The target is a DinB-like domain-containing protein from Bacillales.

Target sequence: MFLEDNNEIRKELFQTIEGLTDEQFNKKPANDKWSPKQIFEHLVRMETVIATNIARELKNPDSPKARKKPIGLSTNRLIKVEAPGYTVPTEEYKTKMEMLKDLHESRLFLLDVYESSTKTVFKEKSFKHPIFGQVPLIQWFPFVGLHEKRHLKQLKKTIEML

Starting minibinder sequence: QPLSPLELTYIYLKSMVEFRELAEKAFNGEIDDDYNGYQYYDEDDDDEDGGYSERVKQEFREQREYYQRELKKLKRQYEREHGKPINVQ

The two are predicted to dock like this:
């Protein structure tokens, strides 16, 4: 069940920032690096975009069937791929509590989309990932957790630099 | 120092090759794809083999070969224009 795995990584993300003040949460470790707040904002935006794309493809009668892809490799930090522009975080200040609320809301959206259809339908439709190609909708749900796991590694390094 | 468009394209093509090489190692069992770190599985369904389809493996191989050719072309172009090999990370 993807939800258990996704919730476990989300718990680690929260634990990793527990000791930060809100000021530290918003502090960039360097001019060209994201703050912990910006990492979390990117996670919110990515989960929201994924949920939106799944919902869109559920309504697309021409959505292609695709075979499963090796999405577990998405946690690999060795490959430098820029975040899509619509997921790039802002410079806005946000408290830990405000950001956790945003994360909760994006998770509720993803779960609402999951409950709106069946595994059979999710296996028969897909949309494109820039690296993996067409990824069946059923894989995009655990992809959210794998993407968060990739950024947990980044978050831990960021906090060490603060 | 900002990178030129050609240098940015080089980094992109190199990343696309490297990722596909990593995927091919995973297909051959030479590395884990972090699958065991998450219990990613299709628990209600035995509609796929336990691994990846030959079609997916072929697609990744063809994509790697495509990006390798484009990378080679770009390296040659850079050397012609600058008189030295491209060297960016």
């Amino acid at each position: 069940m993807f939800l258990e795995d996704n919730n476990e990584i989300r718990k680690e993300l929260f634990q990793t920032i527990e000791g930060l003040t809100d000021e530290q949460f918003n502090k960039k470790p360097a001019n060209d690096k994201w703050s912990p707040k910006q990492i979390f904002e990117h996670l919110v935006r990515m989960e929201t975009v994924i949920a939106t794309n799944i919902a869109r493809e559920l309504k697309n009668p021409d959505s292609p069937k695709a075979r499963k892809k090796p999405i577990g490799l998405s946690t690999n930090r060795l490959i430098k791929v820029e975040a899509p522009g619509y997921t790039v975080p802002t410079e806005e200040y946000k408290t830990k509590m405000e950001m956790l609320k945003d994360l909760h809301e994006s998770r509720l959206f993803l779960l609402d989309v999951y409950e709106s259809s069946t595994k059979t339908v999710f296996k028969e439709k897909s949309f494109k990932h820039p690296i993996f190609g067409q990824v069946p909708l059923i894989q995009w749900f655990p992809f959210v957790g794998l993407h968060e796991k990739r950024h947990l590694k980044q978050l831990k390094k960021t906090i060490e630099m603060l | 120092q900002p990178l030129s468009p050609l240098e940015l394209t080089y980094i992109y093509l190199k990343s696309m090759v490297e990722f596909r090489e990593l995927a091919e190692k995973a297909f051959n069992g030479e590395i884990d794809d972090d699958y065991n770190g998450y219990q990613y599985y299709d628990e209600d369904d035995d509609d796929e083999d336990g691994g990846y389809s030959e079609r997916v493996k072929q697609e990744f191989r063809e994509q790697r070969e495509y990006y390798q050719r484009e990378l080679k072309k770009l390296k040659r172009q850079y050397e012609r224009e600058h008189g030295k090999p491209i060297n960016v990370q």

All structures and binding effects described here are computed predictions, not laboratory measurements.

## Step 1: S15Q/V56T

What does S15Q/V56T, one edit in each of binder helices 1 and 2, do to the starting design? It ranks about the same, so the start remains the template, the best design so far. Glutamine keeps serine's hydrogen bond to the backbone of target K80. T56 gives up valine's contact with target K69, but binder F60 now meets that lysine, perhaps compensating.

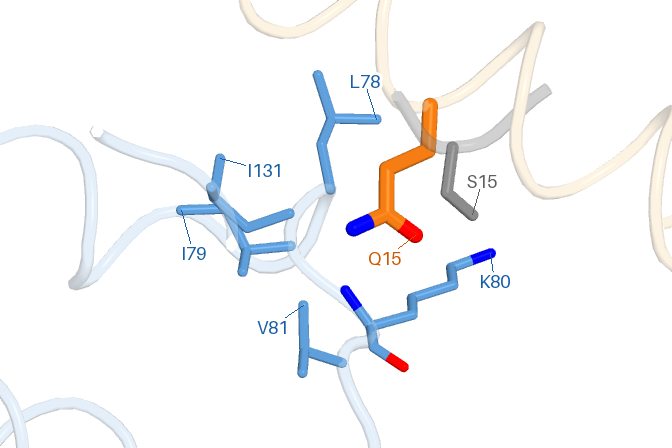
S15Q beside target L78, I79, K80 and I131, with the old side chain gray, the new one orange and target residues blue. Only one of the repeated predictions is pictured each time, with dashes for its possible hydrogen bonds; the discussion ignores those that don't recur across predictions.

## Step 2: D34N/Y40N

How does the binder's loop respond to the two asparagines of D34N/Y40N? Predicted affinity hardly moves, and the template stays. Position 34 loses a hydrogen bond to target T75 and a salt bridge to K149, while position 40 leaves target I71 and Q139. New contacts from binder Y35 and Y38, to target G72 and N6 respectively, may offset the losses.

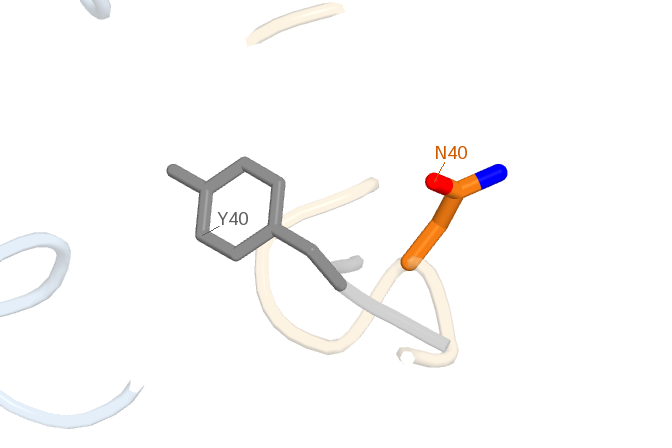
Y40N, with the old binder laid onto the new pose and no target residue near enough to draw.

## Step 3: R20V/Q39D/Y40F

What follows from R20V/Q39D/Y40F, spanning helix 1 and the loop? The variant ranks lower and cannot be reliably placed on the target. In the template, R20 hydrogen-bonds to the backbone of target I131, Q39 grazes target D5, and Y40 rests against target I71 and Q139. Valine's side chain cannot make that bond, and aspartate might repel D5, but neither effect is isolated.

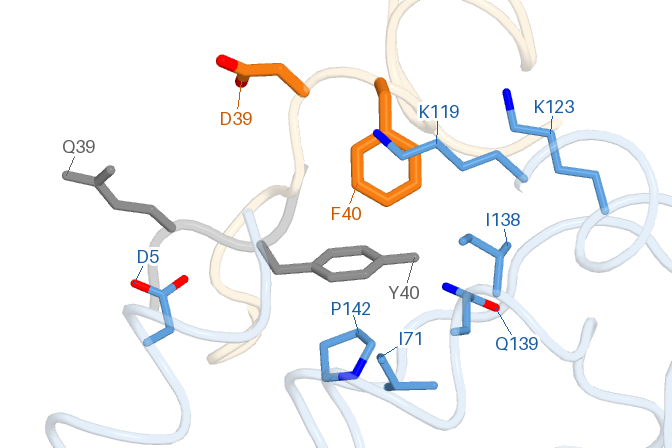
Y40F and Q39D laid onto the earlier pose, near target D5, I71, Q139 and P142.

## Step 4: Y38F/D45P

Does removing a hydroxyl and a charge from the loop, through Y38F/D45P, matter? The ranking is essentially unchanged, and neither edit is kept. The ring at 38 moves from target D5 and L146 to K68, proline forfeits the salt bridge to target K123, and binder Y41 picks up target Q139. The loop seems able to trade one set of contacts for another.

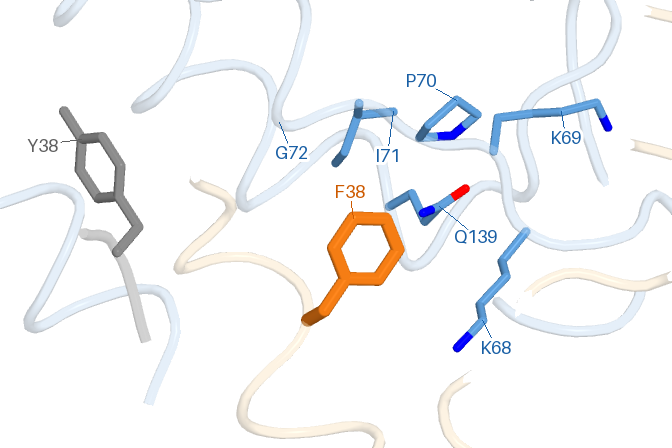
Y38F near target K68, P70 and Q139, with the old binder laid onto the new pose.

## Step 5: D33E/F60Y

What about D33E/F60Y, conservative edits in the loop and helix 2? The modelled interface improves, and this becomes the template. Where D33 touches only target L73, the longer glutamate also reaches P70 and G72, hydrogen-bonding to the G72 backbone. Binder D34 gains a backbone bond there too. Y60 retains target P70, adds K69 and hydrogen-bonds to the backbone of F132, which phenylalanine only leans against. Either edit could account for the gain.

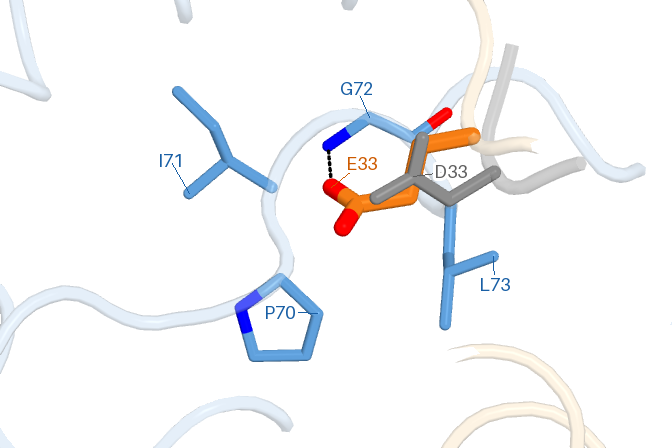
D33E beside target P70, I71, G72 and L73.

## Step 6: L8R/T9R/Y35E

How does L8R/T9R/Y35E, adding charges to helix 1 and the loop, fare? Predicted affinity rises, and all three edits are carried forward. None of the old residues holds a lasting contact, and among the new ones only R8 does, forming a salt bridge with target E82. That pairing is a plausible cause, but the pose also shifts: binder D34 gains target L146 and loses its bond to T75, while binder N36 meets target D5.

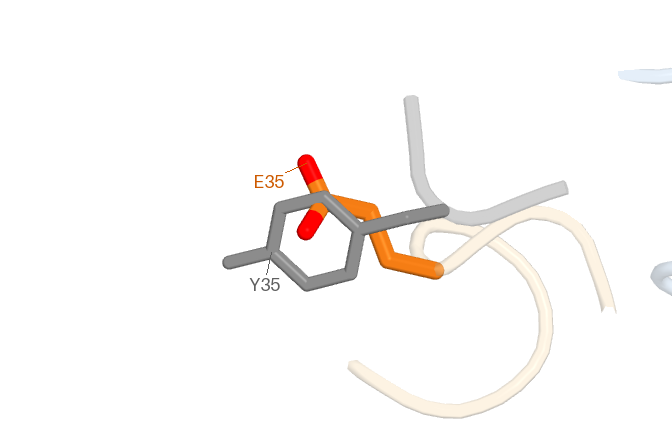
Y35E, with no target residue close enough to be shown.

## Step 7: G37V/S53Q

What happens when G37V/S53Q enlarges two loop residues? The modelled interface deteriorates sharply. Binder G37 skims target I71, G72, Q139 and L146, whereas valine settles against P70 and L73, with a backbone bond to G72. The binder shifts, and its E33 loses target P70 and G72. Q53 also drops serine's contact with target R67. The branched valine may not fit where glycine does, although the edits are not tested separately.

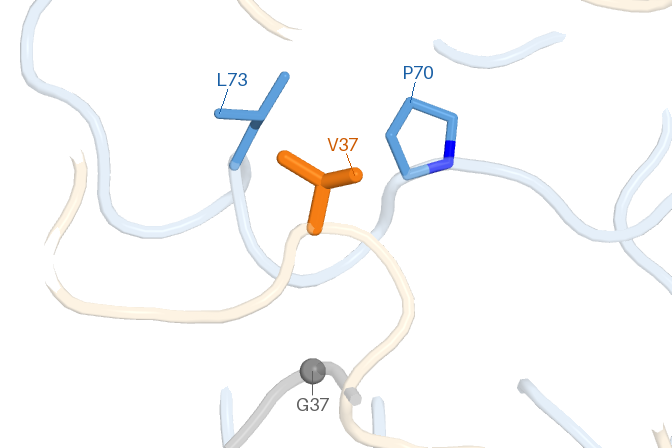
G37V beside target P70 and L73, with the old binder laid onto the new pose.

## Step 8: Q39N/Y41F

Does trimming two loop side chains with Q39N/Y41F alter the prediction? It stays roughly level, so the template is retained. Phenylalanine touches target K68, I138 and Q139 just as tyrosine does, suggesting that the hydroxyl adds little. Position 39 only brushes target D5 with either amide.

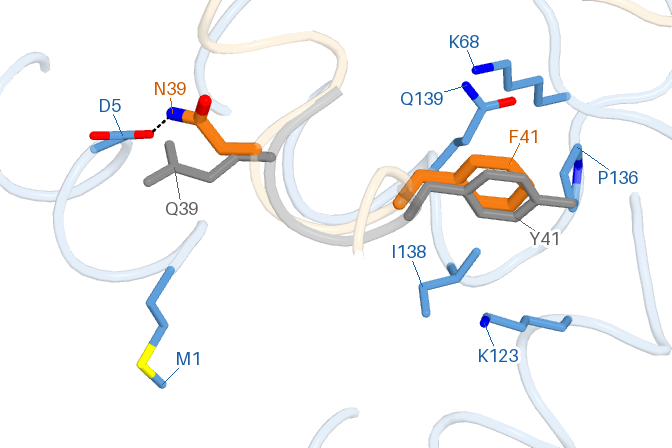
Y41F and Q39N near target D5, K68, I138 and Q139.

## Step 9: L22Y/N36Y

What comes of L22Y/N36Y, which puts tyrosines in helix 1 and the loop? The pair is predicted to impair binding and is dropped. Y22 keeps leucine's contacts with target L73 and N76 but loses I79. Position 36 swings from target D5 to K149, and binder E33 slips off target P70. The rigid rings may fit these sites less well than the smaller side chains.

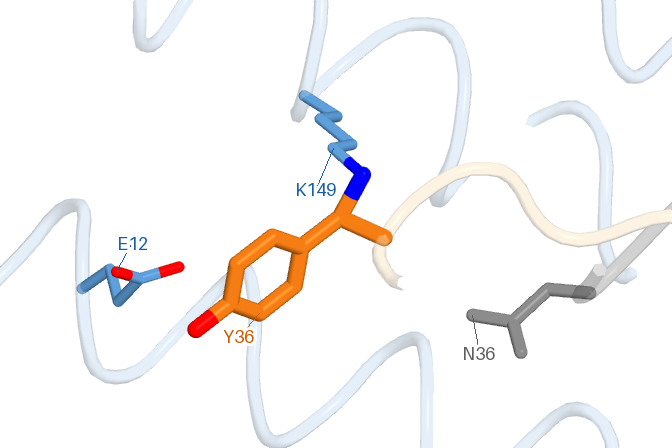
N36Y near target E12 and K149, with the old binder laid onto the new pose.

## Step 10: Y52D/V56D

How do the two acids of Y52D/V56D, in the loop and helix 2, perform? Predicted affinity falls steeply, and no dependable binding pose emerges. The template's Y52 lies against target K68, K69 and P70, and its V56 against target R67 and K69. Acids might seem natural partners for this basic stretch, but lysine and arginine also have long hydrocarbon stems. Short, charged aspartates probably cannot replace the packing against those stems and the proline.

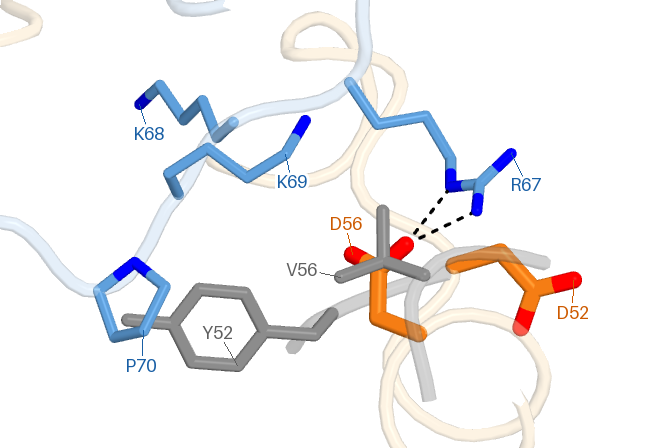
V56D and Y52D beside target R67, K68, K69 and P70.

## Step 11: R20K/E33R

What if R20K/E33R preserves a charge in helix 1 and reverses one in the loop? This design is predicted to bind more weakly than the template. K20 keeps the hydrogen bond to the backbone of target I131, but R33 abandons target P70, G72 and L73. The pose shifts and binder D34 loses target G72 and L146, although binder Y38 and Y40 find new contacts. The charge reversal looks the likelier cause.

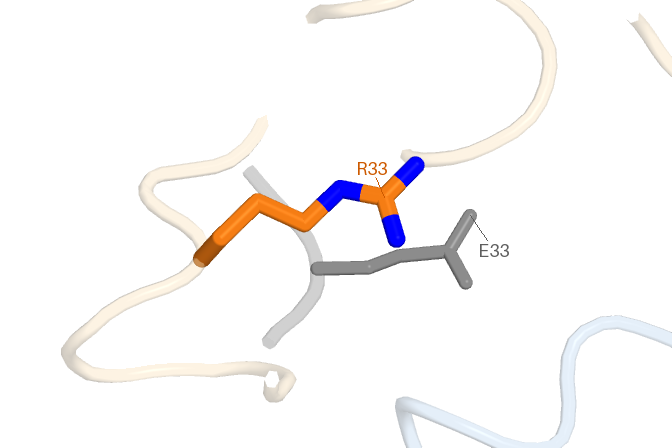
E33R, with the old binder laid onto the new pose and no target residue within drawing range.

## Step 12: A23L/N36Q

Where does A23L/N36Q, lengthening side chains in helix 1 and the loop, land? It ranks far lower, with no trustworthy pose to inspect. In the template, A23 lightly touches target P70 and L73, and N36 sits against target D5. Leucine may crowd a tight space. However, both variants that enlarge N36 lose ground, so that edit may share the blame.

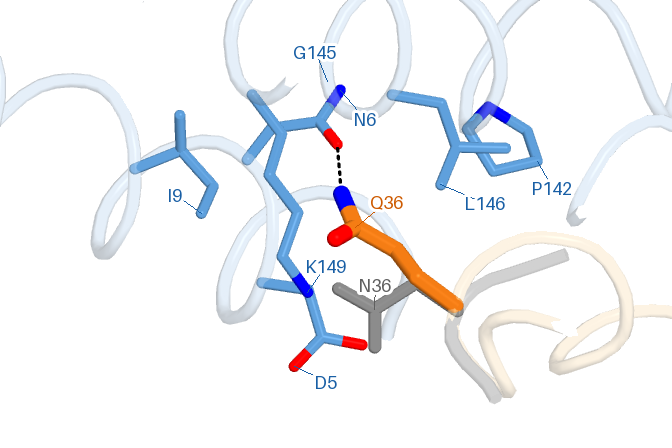
N36Q among target D5, N6, L146 and K149.

## Step 13: S15Q/Y60W

How does S15Q/Y60W, pairing an earlier helix 1 edit with a larger ring in helix 2, compare? Predicted affinity falls, and the template stands. Q15 hydrogen-bonds to the backbone of target K80, which serine only grazes in this template. W60 touches target P70 and F132 but lacks tyrosine's bond to the F132 backbone and its K69 contact. Binder G50, S53 and V56 also lose contacts along target R67 to K69. Since S15Q appears tolerated in step 1, tryptophan is the stronger suspect.

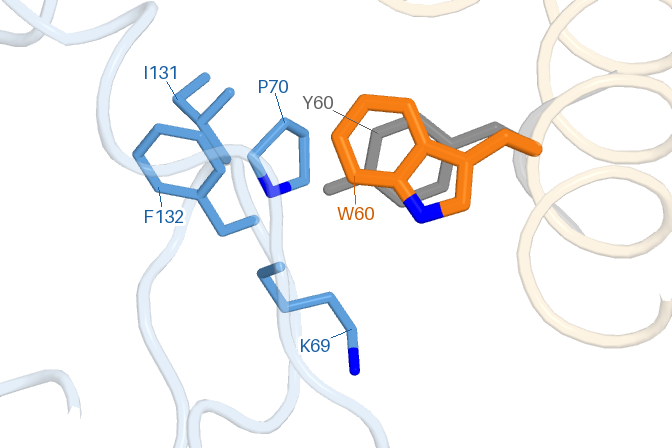
Y60W beside target K69, P70, I131 and F132.

## Step 14: E18L/F19T

What results from E18L/F19T, at adjacent positions in helix 1? The design is predicted to bind more tightly and becomes the template. Glutamate scarcely reaches target L78, whereas leucine nestles against both L78 and I79, a natural match for nonpolar side chains. T19 keeps phenylalanine's contacts with target I79, I131 and F132, though not L73. The pose shifts, bringing binder I11 onto target K80 and taking binder A26 off target L73. The gain may come from the leucine, the repositioning or both.

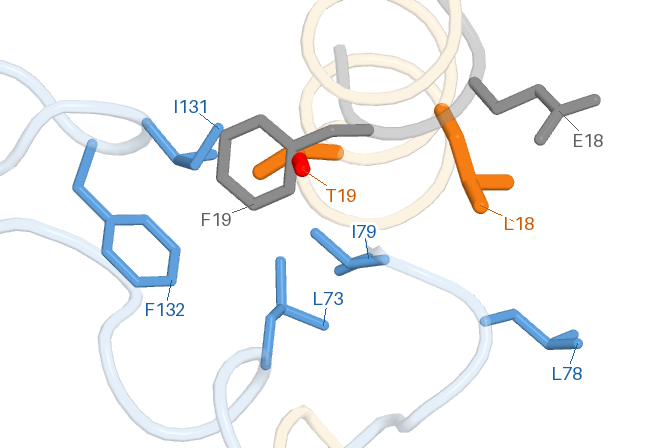
F19T and E18L among target L73, L78, I79, I131 and F132.

## Step 15: A26V/Y41M

What is the effect of A26V/Y41M, in helix 1 and the loop? The modelled interface improves, and both edits are kept. Valine reaches target L73, which alanine no longer holds. Y41 only skims target D5 in this template, while flexible methionine takes up the site on target K68, I138 and Q139. Binder R8 regains its salt bridge with target E82, and the backbone of binder G37 bonds to target Q139. Both edits appear to restore packing seen in earlier poses.

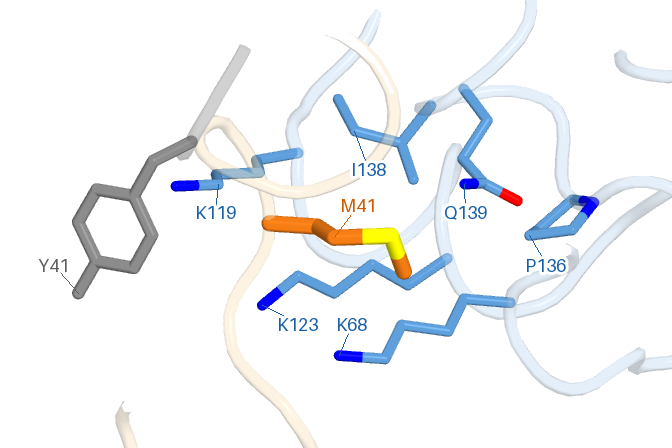
Y41M near target K68, I138 and Q139, with the old binder laid onto the new pose.

## What the predictions favor

The design from step 15 is the best overall, ranking far higher than the start with a confidently predicted interface. It carries L8R/T9R/E18L/F19T/A26V/D33E/Y35E/Y41M/F60Y.

Final sequence: QPLSPLERRYIYLKSMVLTRELAEKVFNGEIDEDENGYQYMDEDDDDEDGGYSERVKQEYREQREYYQRELKKLKRQYEREHGKPINVQ

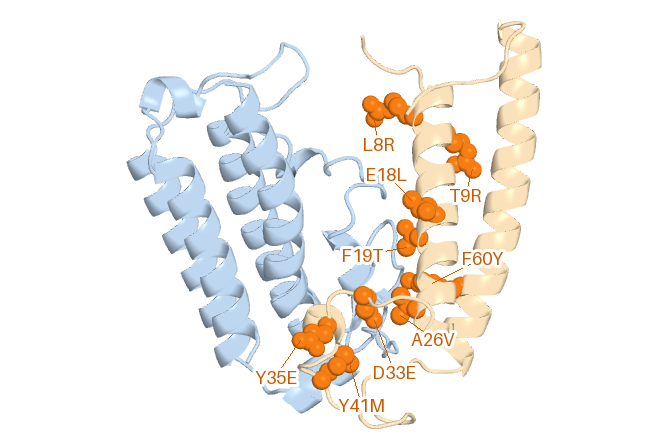
The final complex, with the target pale blue, the binder pale orange and side chains that differ from the start as orange spheres.

Because the edits come in groups, preferences at single positions are inferences. On helix 1, the predictions favor a largely nonpolar face, with binder M16, L18, T19, L22, V26 and F27 covering target P70, L73, L78, I79, I131 and F132. Polar contacts border it: binder R8 pairs with target E82, and hydrogen-bonding side chains at 15 and 20 reach the backbones of target K80 and I131.

In the loop, they favor glutamate at 33 against target P70, G72 and L73, and methionine at 41 against target K68, I138 and Q139. Binder D34 adds a backbone bond to target G72. Farther along, uncharged packing from binder Y52 and V56 suits target R67 to P70, and tyrosine at 60 supplies both a ring and a hydrogen bond to the backbone of target F132.

The lower-ranked variants argue against extra bulk at binder positions 22, 23, 36, 37 and 60, valine at 20, a positive charge at 33, and paired aspartates at 52 and 56, however inviting the target's basic residues look.